# Tuning an antibody against a Pseudomonas carrier domain

The target is a carrier domain-containing protein from Pseudomonas.

Target sequence: MLEDTLKADITADYTAWIEEALENPVAQDENFLDVGGNSMIALELNKRLRKKYDIEVSIEKLFNKSIADAINHSLNQ

Starting antibody Fv, numbered sequentially along each chain: VH: QVQLQQSGAELVKPGASVKLSCKASGYDFTESKINWVRQRPEQGLEWIGWIYPADGDTQYNEKFKGKATLTTDTSSSTAYMQLSRLTSEDSAVYFCARRYILPVLDYWGQGTLVTVSA VL: DIVMTQSPATLSVTPGDRVSLSCRASQSVRAWLHWYQQKSHESPRLLIKYASALESGIPSRFSGSGSGSDFTLSINSVEPEDVGVYYCQNTYGEPPTFGAGTKLELK

Modelled complex:
Amino acid sequence: MLEDTLKADITADYTAWIEEALENPVAQDENFLDVGGNSMIALELNKRLRKKYDIEVSIEKLFNKSIADAINHSLNQ
Amino acid sequence: QVQLQQSGAELVKPGASVKLSCKASGYDFTESKINWVRQRPEQGLEWIGWIYPADGDTQYNEKFKGKATLTTDTSSSTAYMQLSRLTSEDSAVYFCARRYILPVLDYWGQGTLVTVSA
Amino acid sequence: DIVMTQSPATLSVTPGDRVSLSCRASQSVRAWLHWYQQKSHESPRLLIKYASALESGIPSRFSGSGSGSDFTLSINSVEPEDVGVYYCQNTYGEPPTFGAGTKLELK
Repeated sequence: MLEDTLKADITADYTAWIEEALENPVAQDENFLDVGGNSMIALELNKRLRKKYDIEVSIEKLFNKSIADAINHSLNQ
Repeated sequence: QVQLQQSGAELVKPGASVKLSCKASGYDFTESKINWVRQRPEQGLEWIGWIYPADGDTQYNEKFKGKATLTTDTSSSTAYMQLSRLTSEDSAVYFCARRYILPVLDYWGQGTLVTVSA
Repeated sequence: DIVMTQSPATLSVTPGDRVSLSCRASQSVRAWLHWYQQKSHESPRLLIKYASALESGIPSRFSGSGSGSDFTLSINSVEPEDVGVYYCQNTYGEPPTFGAGTKLELK
């Protein structure tokens, strides 16, 4: 099982990358689409996750759950 | 059991190129990134880059761009590193290593000594 | 680049000693810090991953601690086969970087 500390680090990076793309602050408990995300940004974020962490996030989870929940789902797979 | 078997030592002249190999066995070669690390005499370890055999994607340390080129042959489960325009500063042992998911280097090859001599 | 500073450069010990090796990062690497052991004429071997997780097959006398920018590798009772060089590596920054190593030798 992945340690909660590592999960928190990945989630923090991912949230910061969303903030970069949108040029706005983002909270981890918000939904990606609600904060202005779209499918092109989601694909670029997955490219970035694959490079740094060898993981990716389900687009379906990203669109339908909080950012934190989507990352948590990916890490428990 | 995971093994990374590297090619034998190289003695080359300045200005030449060399291509080092790293043959993987005991796991699915396409599922993990292969990293390359340099160790110069009396110096530490330097990360060169990685290659992802599944799609050929790479990432390089800026220091090694133009010096190192990473490739794979998935049919032979072999990763390659070409070092070009060699100088005496390139004399070192070069390791390949498997990147475990959530990046850490869990298995290392035995290393290949490259000696650049005028 | 994140600079990893290891101290001491060399540590001379007697078997049975408890020893601690320091690794300091120039900026936070959170918990993305790993320890490797390299014995003479061998490749590095992973000892500790993610600051404190002992790799499978590594003796329990090895332990890791720390987070952020200050990390410690501990050997609670040194054995003669522990002679070698110990490297820390961060994988949080880009590029990932290694410290210069601490050489552990017997008195």

All structures and binding outcomes here are computed predictions, and none has been measured in an experiment.

## CDR-H3 and the light-chain loops

Problem 1. With H: and L: marking the antibody's heavy and light chains, and target residues left unprefixed, is the variant with H:P103S and L:W32R predicted to bind more strongly or more weakly than the starting baseline?

Solution. Far more weakly, with no reliable placement on the target. In the baseline, H:P103 in CDR-H3 rests against K52 and Y53, while L:W32 in CDR-L1 covers L6, D9, I10 and Y53 and hydrogen-bonds to D9. Both mutations trade a ring for a polar side chain, and either could be responsible.

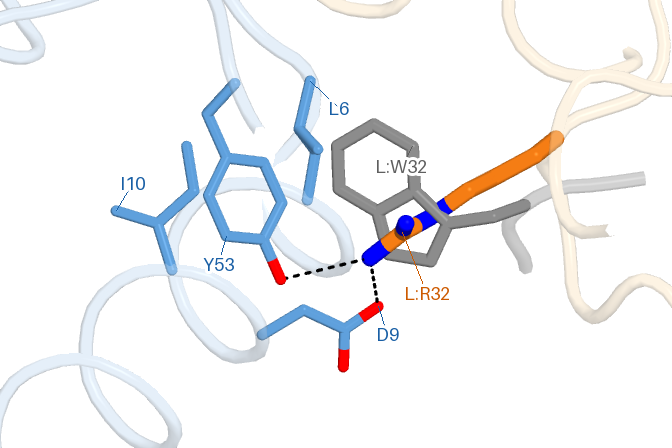
L:W32R beside L6, D9, I10 and Y53, with the old side chain gray, the new one orange and target residues blue. Dashes in these pictures mark polar contacts in a single prediction; some don't hold up in repeat predictions, and the text doesn't count them.

Problem 2. Do the predictions make H:L102S worth synthesizing for tighter binding?

Solution. No, it probably binds worse. This CDR-H3 leucine packs against L2, whereas serine only grazes D54, and neighboring H:P103 loses Y53. Serine seems too small and polar for this hydrophobic spot.

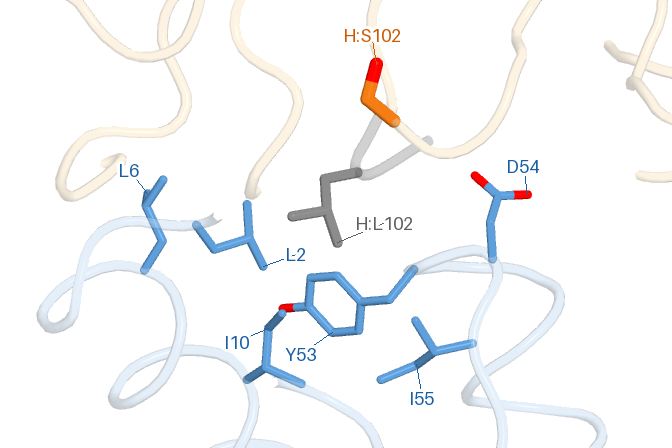
H:L102S amid L2, L6, I10, Y53, D54 and I55.

Problem 3. Are L:R30F and L:Y92V together expected to weaken binding?

Solution. Yes, severely, leaving no trustworthy bound arrangement. L:R30 in CDR-L1 forms a salt bridge with D9, and L:Y92 in CDR-L3 hydrogen-bonds to D13 and, through its backbone, to K52. Neither nonpolar replacement offers a side-chain partner for those aspartates, which may explain the loss.

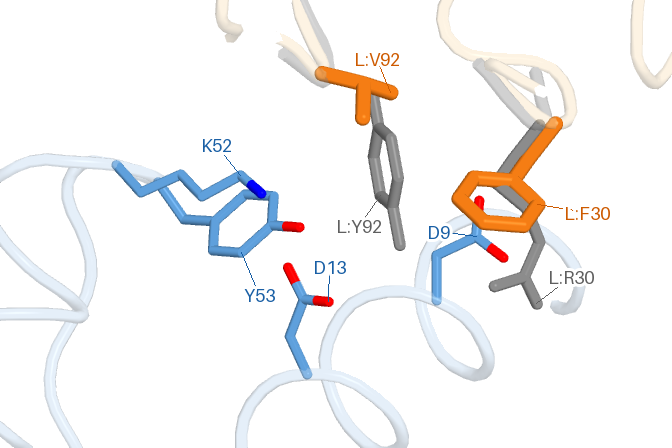
L:R30F and L:Y92V, laid onto the baseline's pose, near D9, D13, K52 and Y53.

Problem 4. Do H:Y100I and H:L102I give a stronger or a weaker predicted binder?

Solution. A much weaker one, which cannot be positioned with confidence. H:Y100 only brushes D54, while H:L102 contacts L2. Isoleucine branches close to the backbone, so two more of them might distort CDR-H3, but the mutations cannot be judged separately.

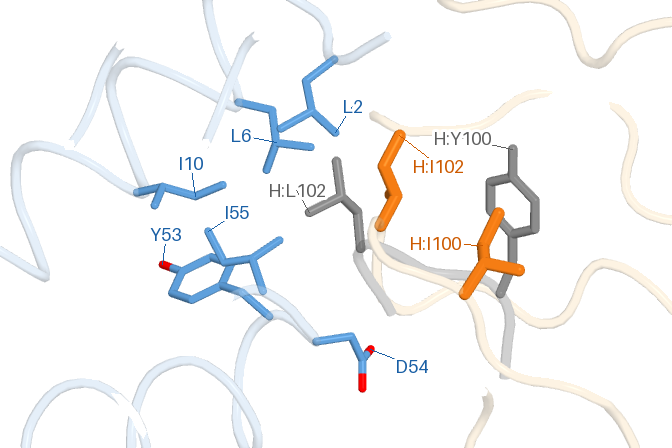
H:L102I and H:Y100I with L2, L6, I10, Y53, D54 and I55.

Problem 5. Is the variant with H:I101Y and L:A53T worth making for tighter binding?

Solution. Probably not; predicted binding looks unchanged. H:I101 skims Y53 and D54, and the longer tyrosine packs on I55. In CDR-L2, threonine just reaches E3, where alanine had no steady contact. These additions bring no clear benefit, and the starting design remains the baseline.

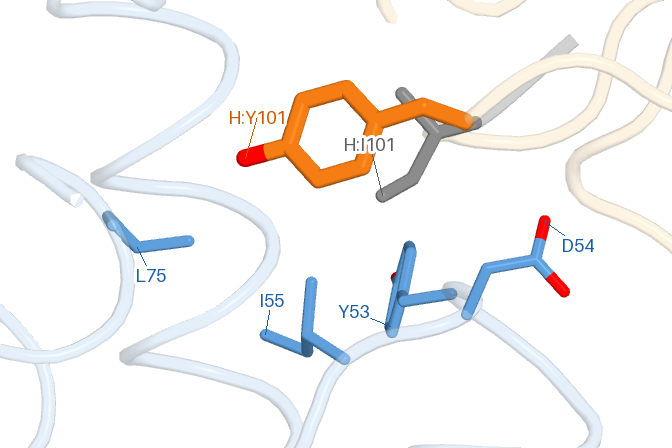
H:I101Y near Y53, D54, I55 and L75.

Problem 6. Does pairing H:P103Q with L:A53T weaken predicted binding?

Solution. No, it strengthens it, and both mutations enter the baseline. Proline's packing on K52 and Y53 gives way to two hydrogen bonds, from glutamine to the K52 backbone and from its own backbone to D54. H:L102 also gains a backbone bond to D54, while H:R99 now packs on D54 and H:K33 on K51.

Proline lacks a backbone NH, so replacing it plausibly helps the loop engage the aspartate. L:T53 makes no steady contact, though this step cannot exclude a contribution from it.

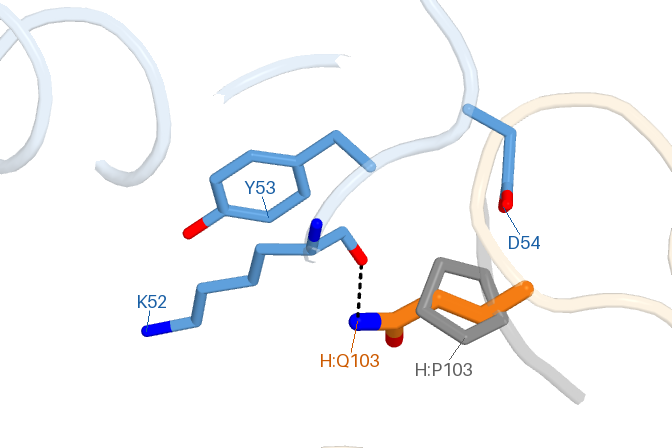
H:P103Q beside K52, Y53 and D54.

## Around the target's Y53 and D54

Problem 7. Is H:L102N predicted to be stronger or weaker than the new baseline?

Solution. Weaker. Leucine now nestles against L2, Y53, I55 and L75, with backbone hydrogen bonds to Y53 and D54. Asparagine keeps only the L2 contact and the D54 bond. Although similar in size, its polar amide appears poorly suited to this hydrophobic cluster.

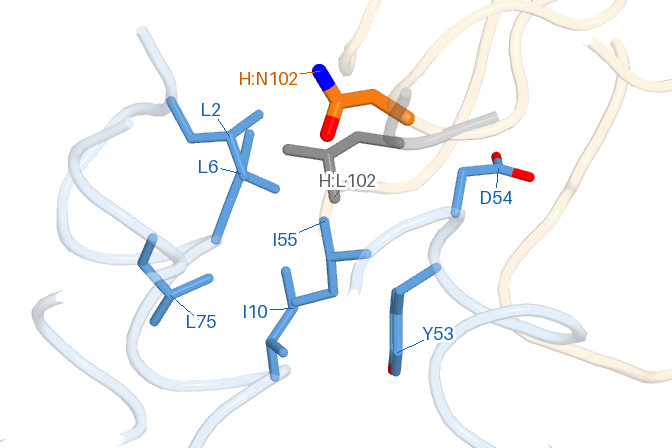
H:L102N among L2, L6, I10, Y53, D54, I55 and L75.

Problem 8. Would H:L102R with L:A31V be worth synthesizing?

Solution. No, it is expected to bind far worse. Arginine finds a salt bridge with E3 and retains the backbone bond to D54, but abandons leucine's packing. Valine in CDR-L1 touches T5 just as alanine does. Lost hydrophobic contact is the likelier cause, although the pair is not separated.

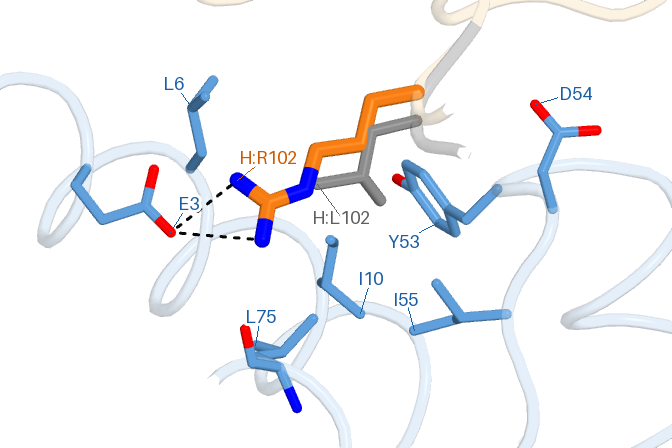
H:L102R with E3, L6, I10, Y53, D54, I55 and L75.

Problem 9. Does H:R99K weaken binding in the model?

Solution. Yes, greatly. This CDR-H3 arginine forms a salt bridge with D54 and hydrogen-bonds to the backbone of K51 and K52, at the end of a helix. Lysine preserves only the salt bridge, and H:L102 loses its backbone bonds to Y53 and D54. Charge alone seems insufficient: arginine's broad guanidinium group can hold several partners at once.

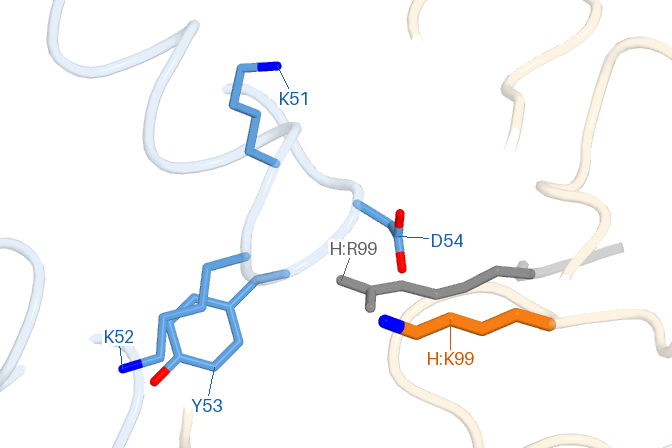
H:R99K facing K51, K52, Y53 and D54.

Problem 10. Do H:Q103P and L:A31L make the predicted binding stronger or weaker?

Solution. Weaker. Proline again packs on K52 and Y53, giving up both of glutamine's hydrogen bonds. Leucine at L:31 reaches L6 as well as T5, but L:W32 loses its packing on D9 and H:L102 loses I55. This fits proline being unfavorable here, though the bulkier leucine may share the blame.

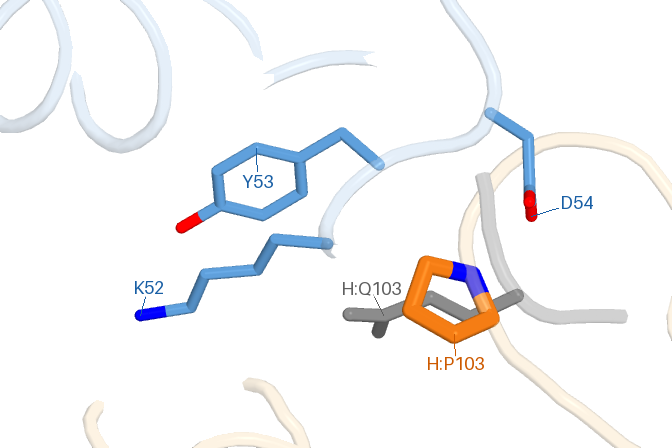
H:Q103P beside K52, Y53 and D54.

Problem 11. Is the H:Y52L and H:L102Q variant worth making?

Solution. No, the model expects worse binding. In CDR-H2, tyrosine's faint contact with R50 disappears. Glutamine at H:102 behaves like asparagine, keeping L2 and the D54 bond but losing Y53, I55 and L75. That resemblance points to the polar substitution, without clearing H:Y52L.

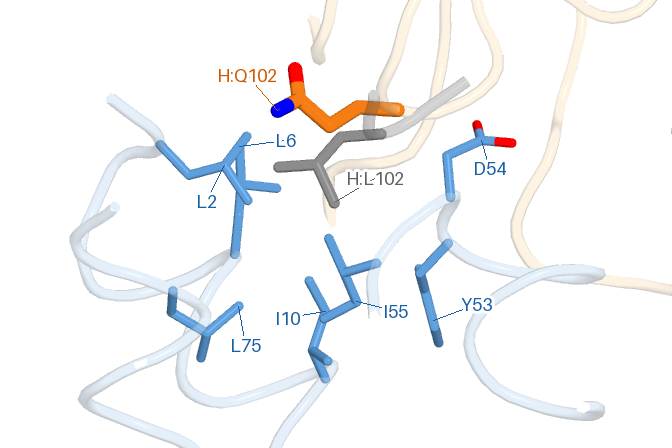
H:L102Q among L2, L6, I10, Y53, D54, I55 and L75.

Problem 12. Do H:L102V and L:A31S weaken predicted binding?

Solution. Yes, they do, and the antibody shifts on the target. The shorter valine keeps L2 and Y53 but misses I55, L75 and both backbone bonds. Serine exchanges alanine's T5 contact for a glancing one with L6. Either could matter, but with the earlier isoleucine variant, this suggests that H:102 needs leucine's shape as well as its hydrophobicity.

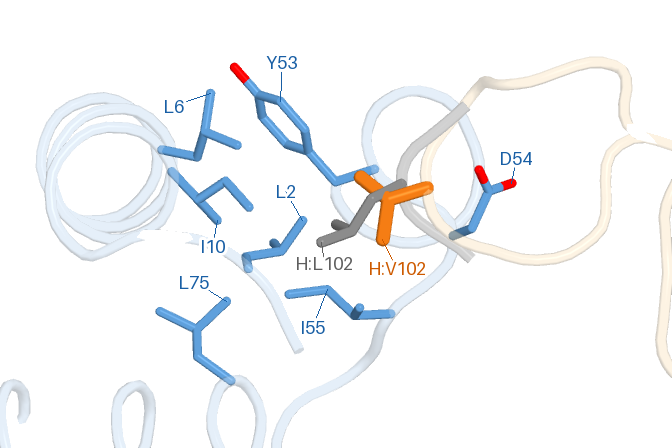
H:L102V among L2, L6, I10, Y53, D54, I55 and L75.

## The helix face and the rim of the site

Problem 13. Is L:W32Y a stronger or a weaker binder in the prediction?

Solution. A far weaker one. Tyrosine retains L6, D9 and Y53, including the hydrogen bond to D9, but no longer reaches I10. Elsewhere, H:R99 loses its bond to the K52 backbone and L:R30 stops packing on D9. Tryptophan's larger ring system probably fills this surface in a way that steadies the surrounding contacts.

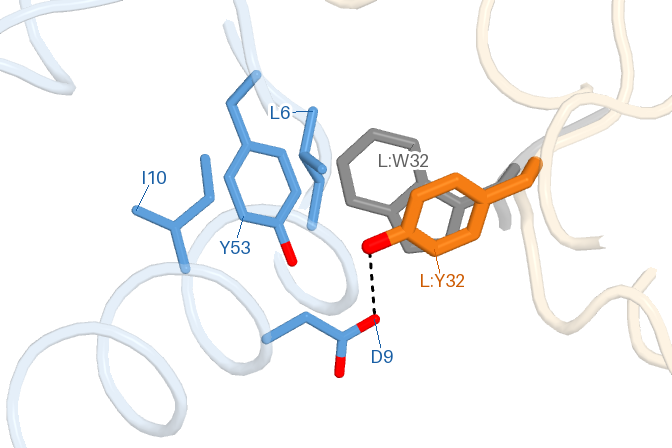
L:W32Y against L6, D9, I10 and Y53.

Problem 14. Is H:I101Y worth synthesizing on the present baseline?

Solution. Yes, it is predicted to bind better, and it is carried forward. Isoleucine only skirts Y53, D54 and I55, whereas tyrosine packs on I55 and hydrogen-bonds to the L75 backbone. That bond was absent in step 5, when H:103 was still proline. The neighboring residue may therefore determine whether tyrosine can use both its ring and its hydroxyl.

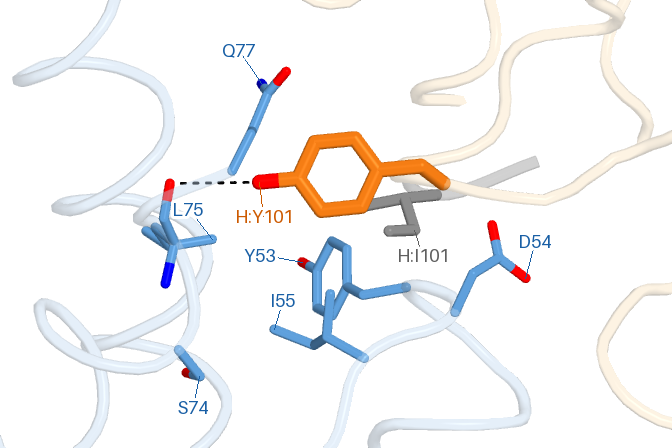
H:I101Y near Y53, D54, I55, S74, L75 and Q77.

Problem 15. Are H:Y100R and H:Y101R expected to weaken binding?

Solution. Yes. H:100 remains marginal to D54, while arginine at H:101 keeps I55 and bonds to the backbone of S74 instead of L75. Such similar contacts do not readily explain the decline; losing two aromatic rings or crowding positive charges beside H:R99 might contribute.

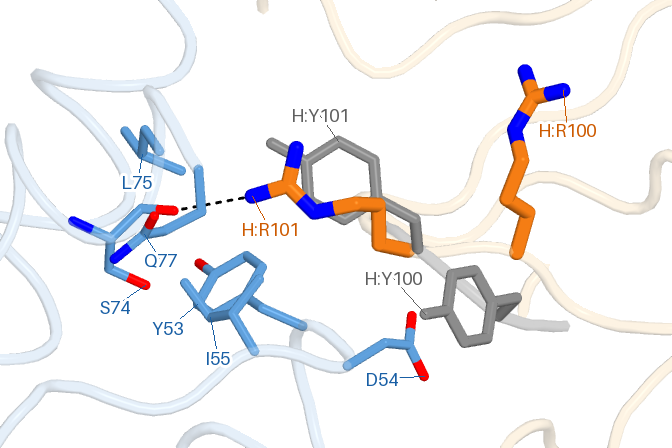
H:Y101R and H:Y100R with Y53, D54, I55, S74, L75 and Q77.

## CDR-H1, CDR-L2 and the CDR-H3 loop

Problem 16. Do H:D28T and H:I34M yield a stronger or a weaker predicted binder?

Solution. Neither; it binds about equivalently. These CDR-H1 positions make no lasting contact with the target before or after mutation, which fits the neutral result. The baseline stays as it is.

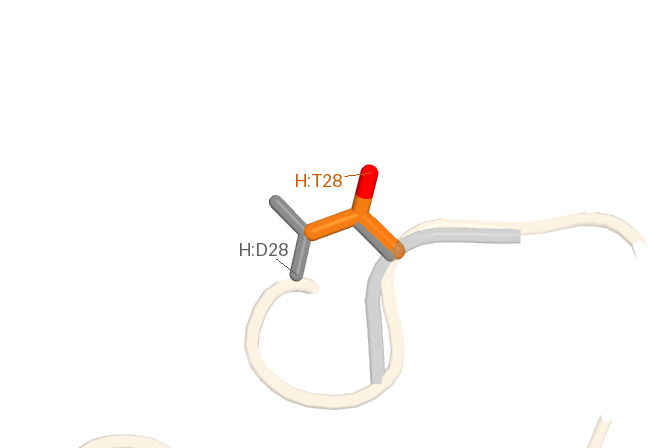
H:D28T, with no target residue close enough to draw.

Problem 17. Does H:S32G with L:Y50W merit synthesis?

Solution. Likely yes: predicted binding improves, and both join the baseline. Tryptophan in CDR-L2 contacts L2 and L6 as tyrosine did, perhaps covering them more fully. H:32 in CDR-H1 has no steady contact as either serine or glycine.

Meanwhile, CDR-H2 changes its grip on K51. H:W50 lets go, H:Y52 and H:D57 pack against the lysine, and H:D55 adds a salt bridge. Glycine's flexibility could permit this adjustment, but neither mutation can be credited alone.

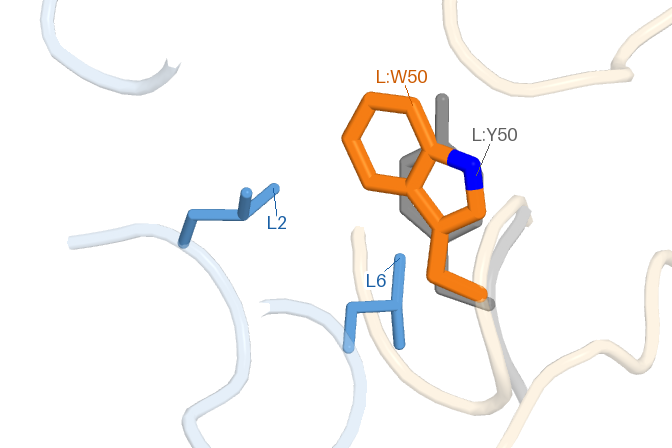
L:Y50W against L2 and L6.

Problem 18. Does H:Q103L weaken predicted binding?

Solution. No, binding looks unaffected, and glutamine stays. Leucine gives up the hydrogen bond to the K52 backbone, packs on Y53 instead, and keeps the backbone bond to D54. That shared bond may matter more than which of these side chains is present.

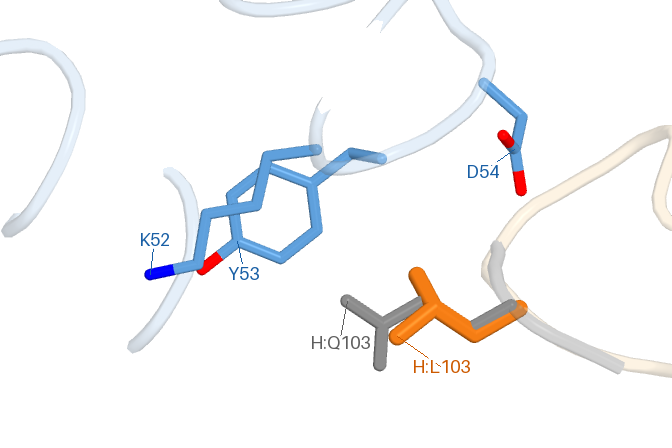
H:Q103L beside K52, Y53 and D54.

## What the target wants

The best design comes from step 17 and carries H:S32G, H:I101Y, H:P103Q, L:Y50W and L:A53T. It is predicted to bind far better than the start, with a confidently modelled interface.

Final sequence: VH: QVQLQQSGAELVKPGASVKLSCKASGYDFTEGKINWVRQRPEQGLEWIGWIYPADGDTQYNEKFKGKATLTTDTSSSTAYMQLSRLTSEDSAVYFCARRYYLQVLDYWGQGTLVTVSA VL: DIVMTQSPATLSVTPGDRVSLSCRASQSVRAWLHWYQQKSHESPRLLIKWASTLESGIPSRFSGSGSGSDFTLSINSVEPEDVGVYYCQNTYGEPPTFGAGTKLELK

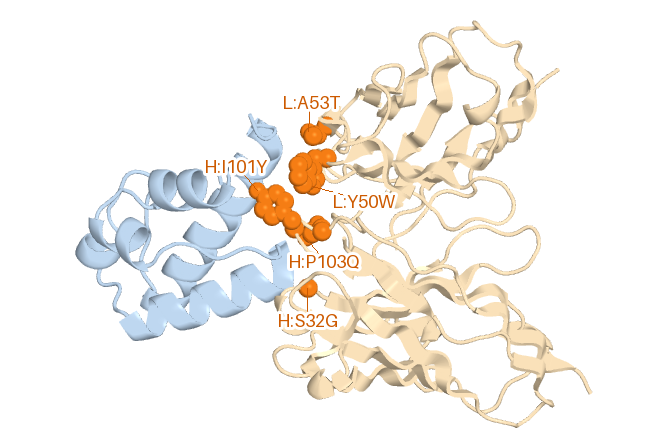
The final complex, with the target pale blue, the antibody pale orange and side chains that differ from the start as orange spheres.

The predictions favor a polar network around the target's R50 to D54. Arginine at H:99 links D54 to the helix-end backbone, alongside H:K33, while the aspartates H:D55 and H:D57 meet K51. H:103 does well with glutamine or leucine, both able to offer D54 a backbone NH.

Around that network, they favor closely fitted hydrophobic side chains: leucine at H:102 for L2, Y53, I55 and L75, tyrosine at H:101 for I55 and the L75 backbone, and tryptophan at L:32 for L6, D9, I10 and Y53. The best design also has L:R30 paired with D9 and L:W50 over L2 and L6, though neither was tested alone.

They argue against polar or shorter residues at H:102, probably against proline at H:103, and strongly against the seemingly conservative H:R99K and L:W32Y, which keep the charge or aromatic character but lose part of the fit.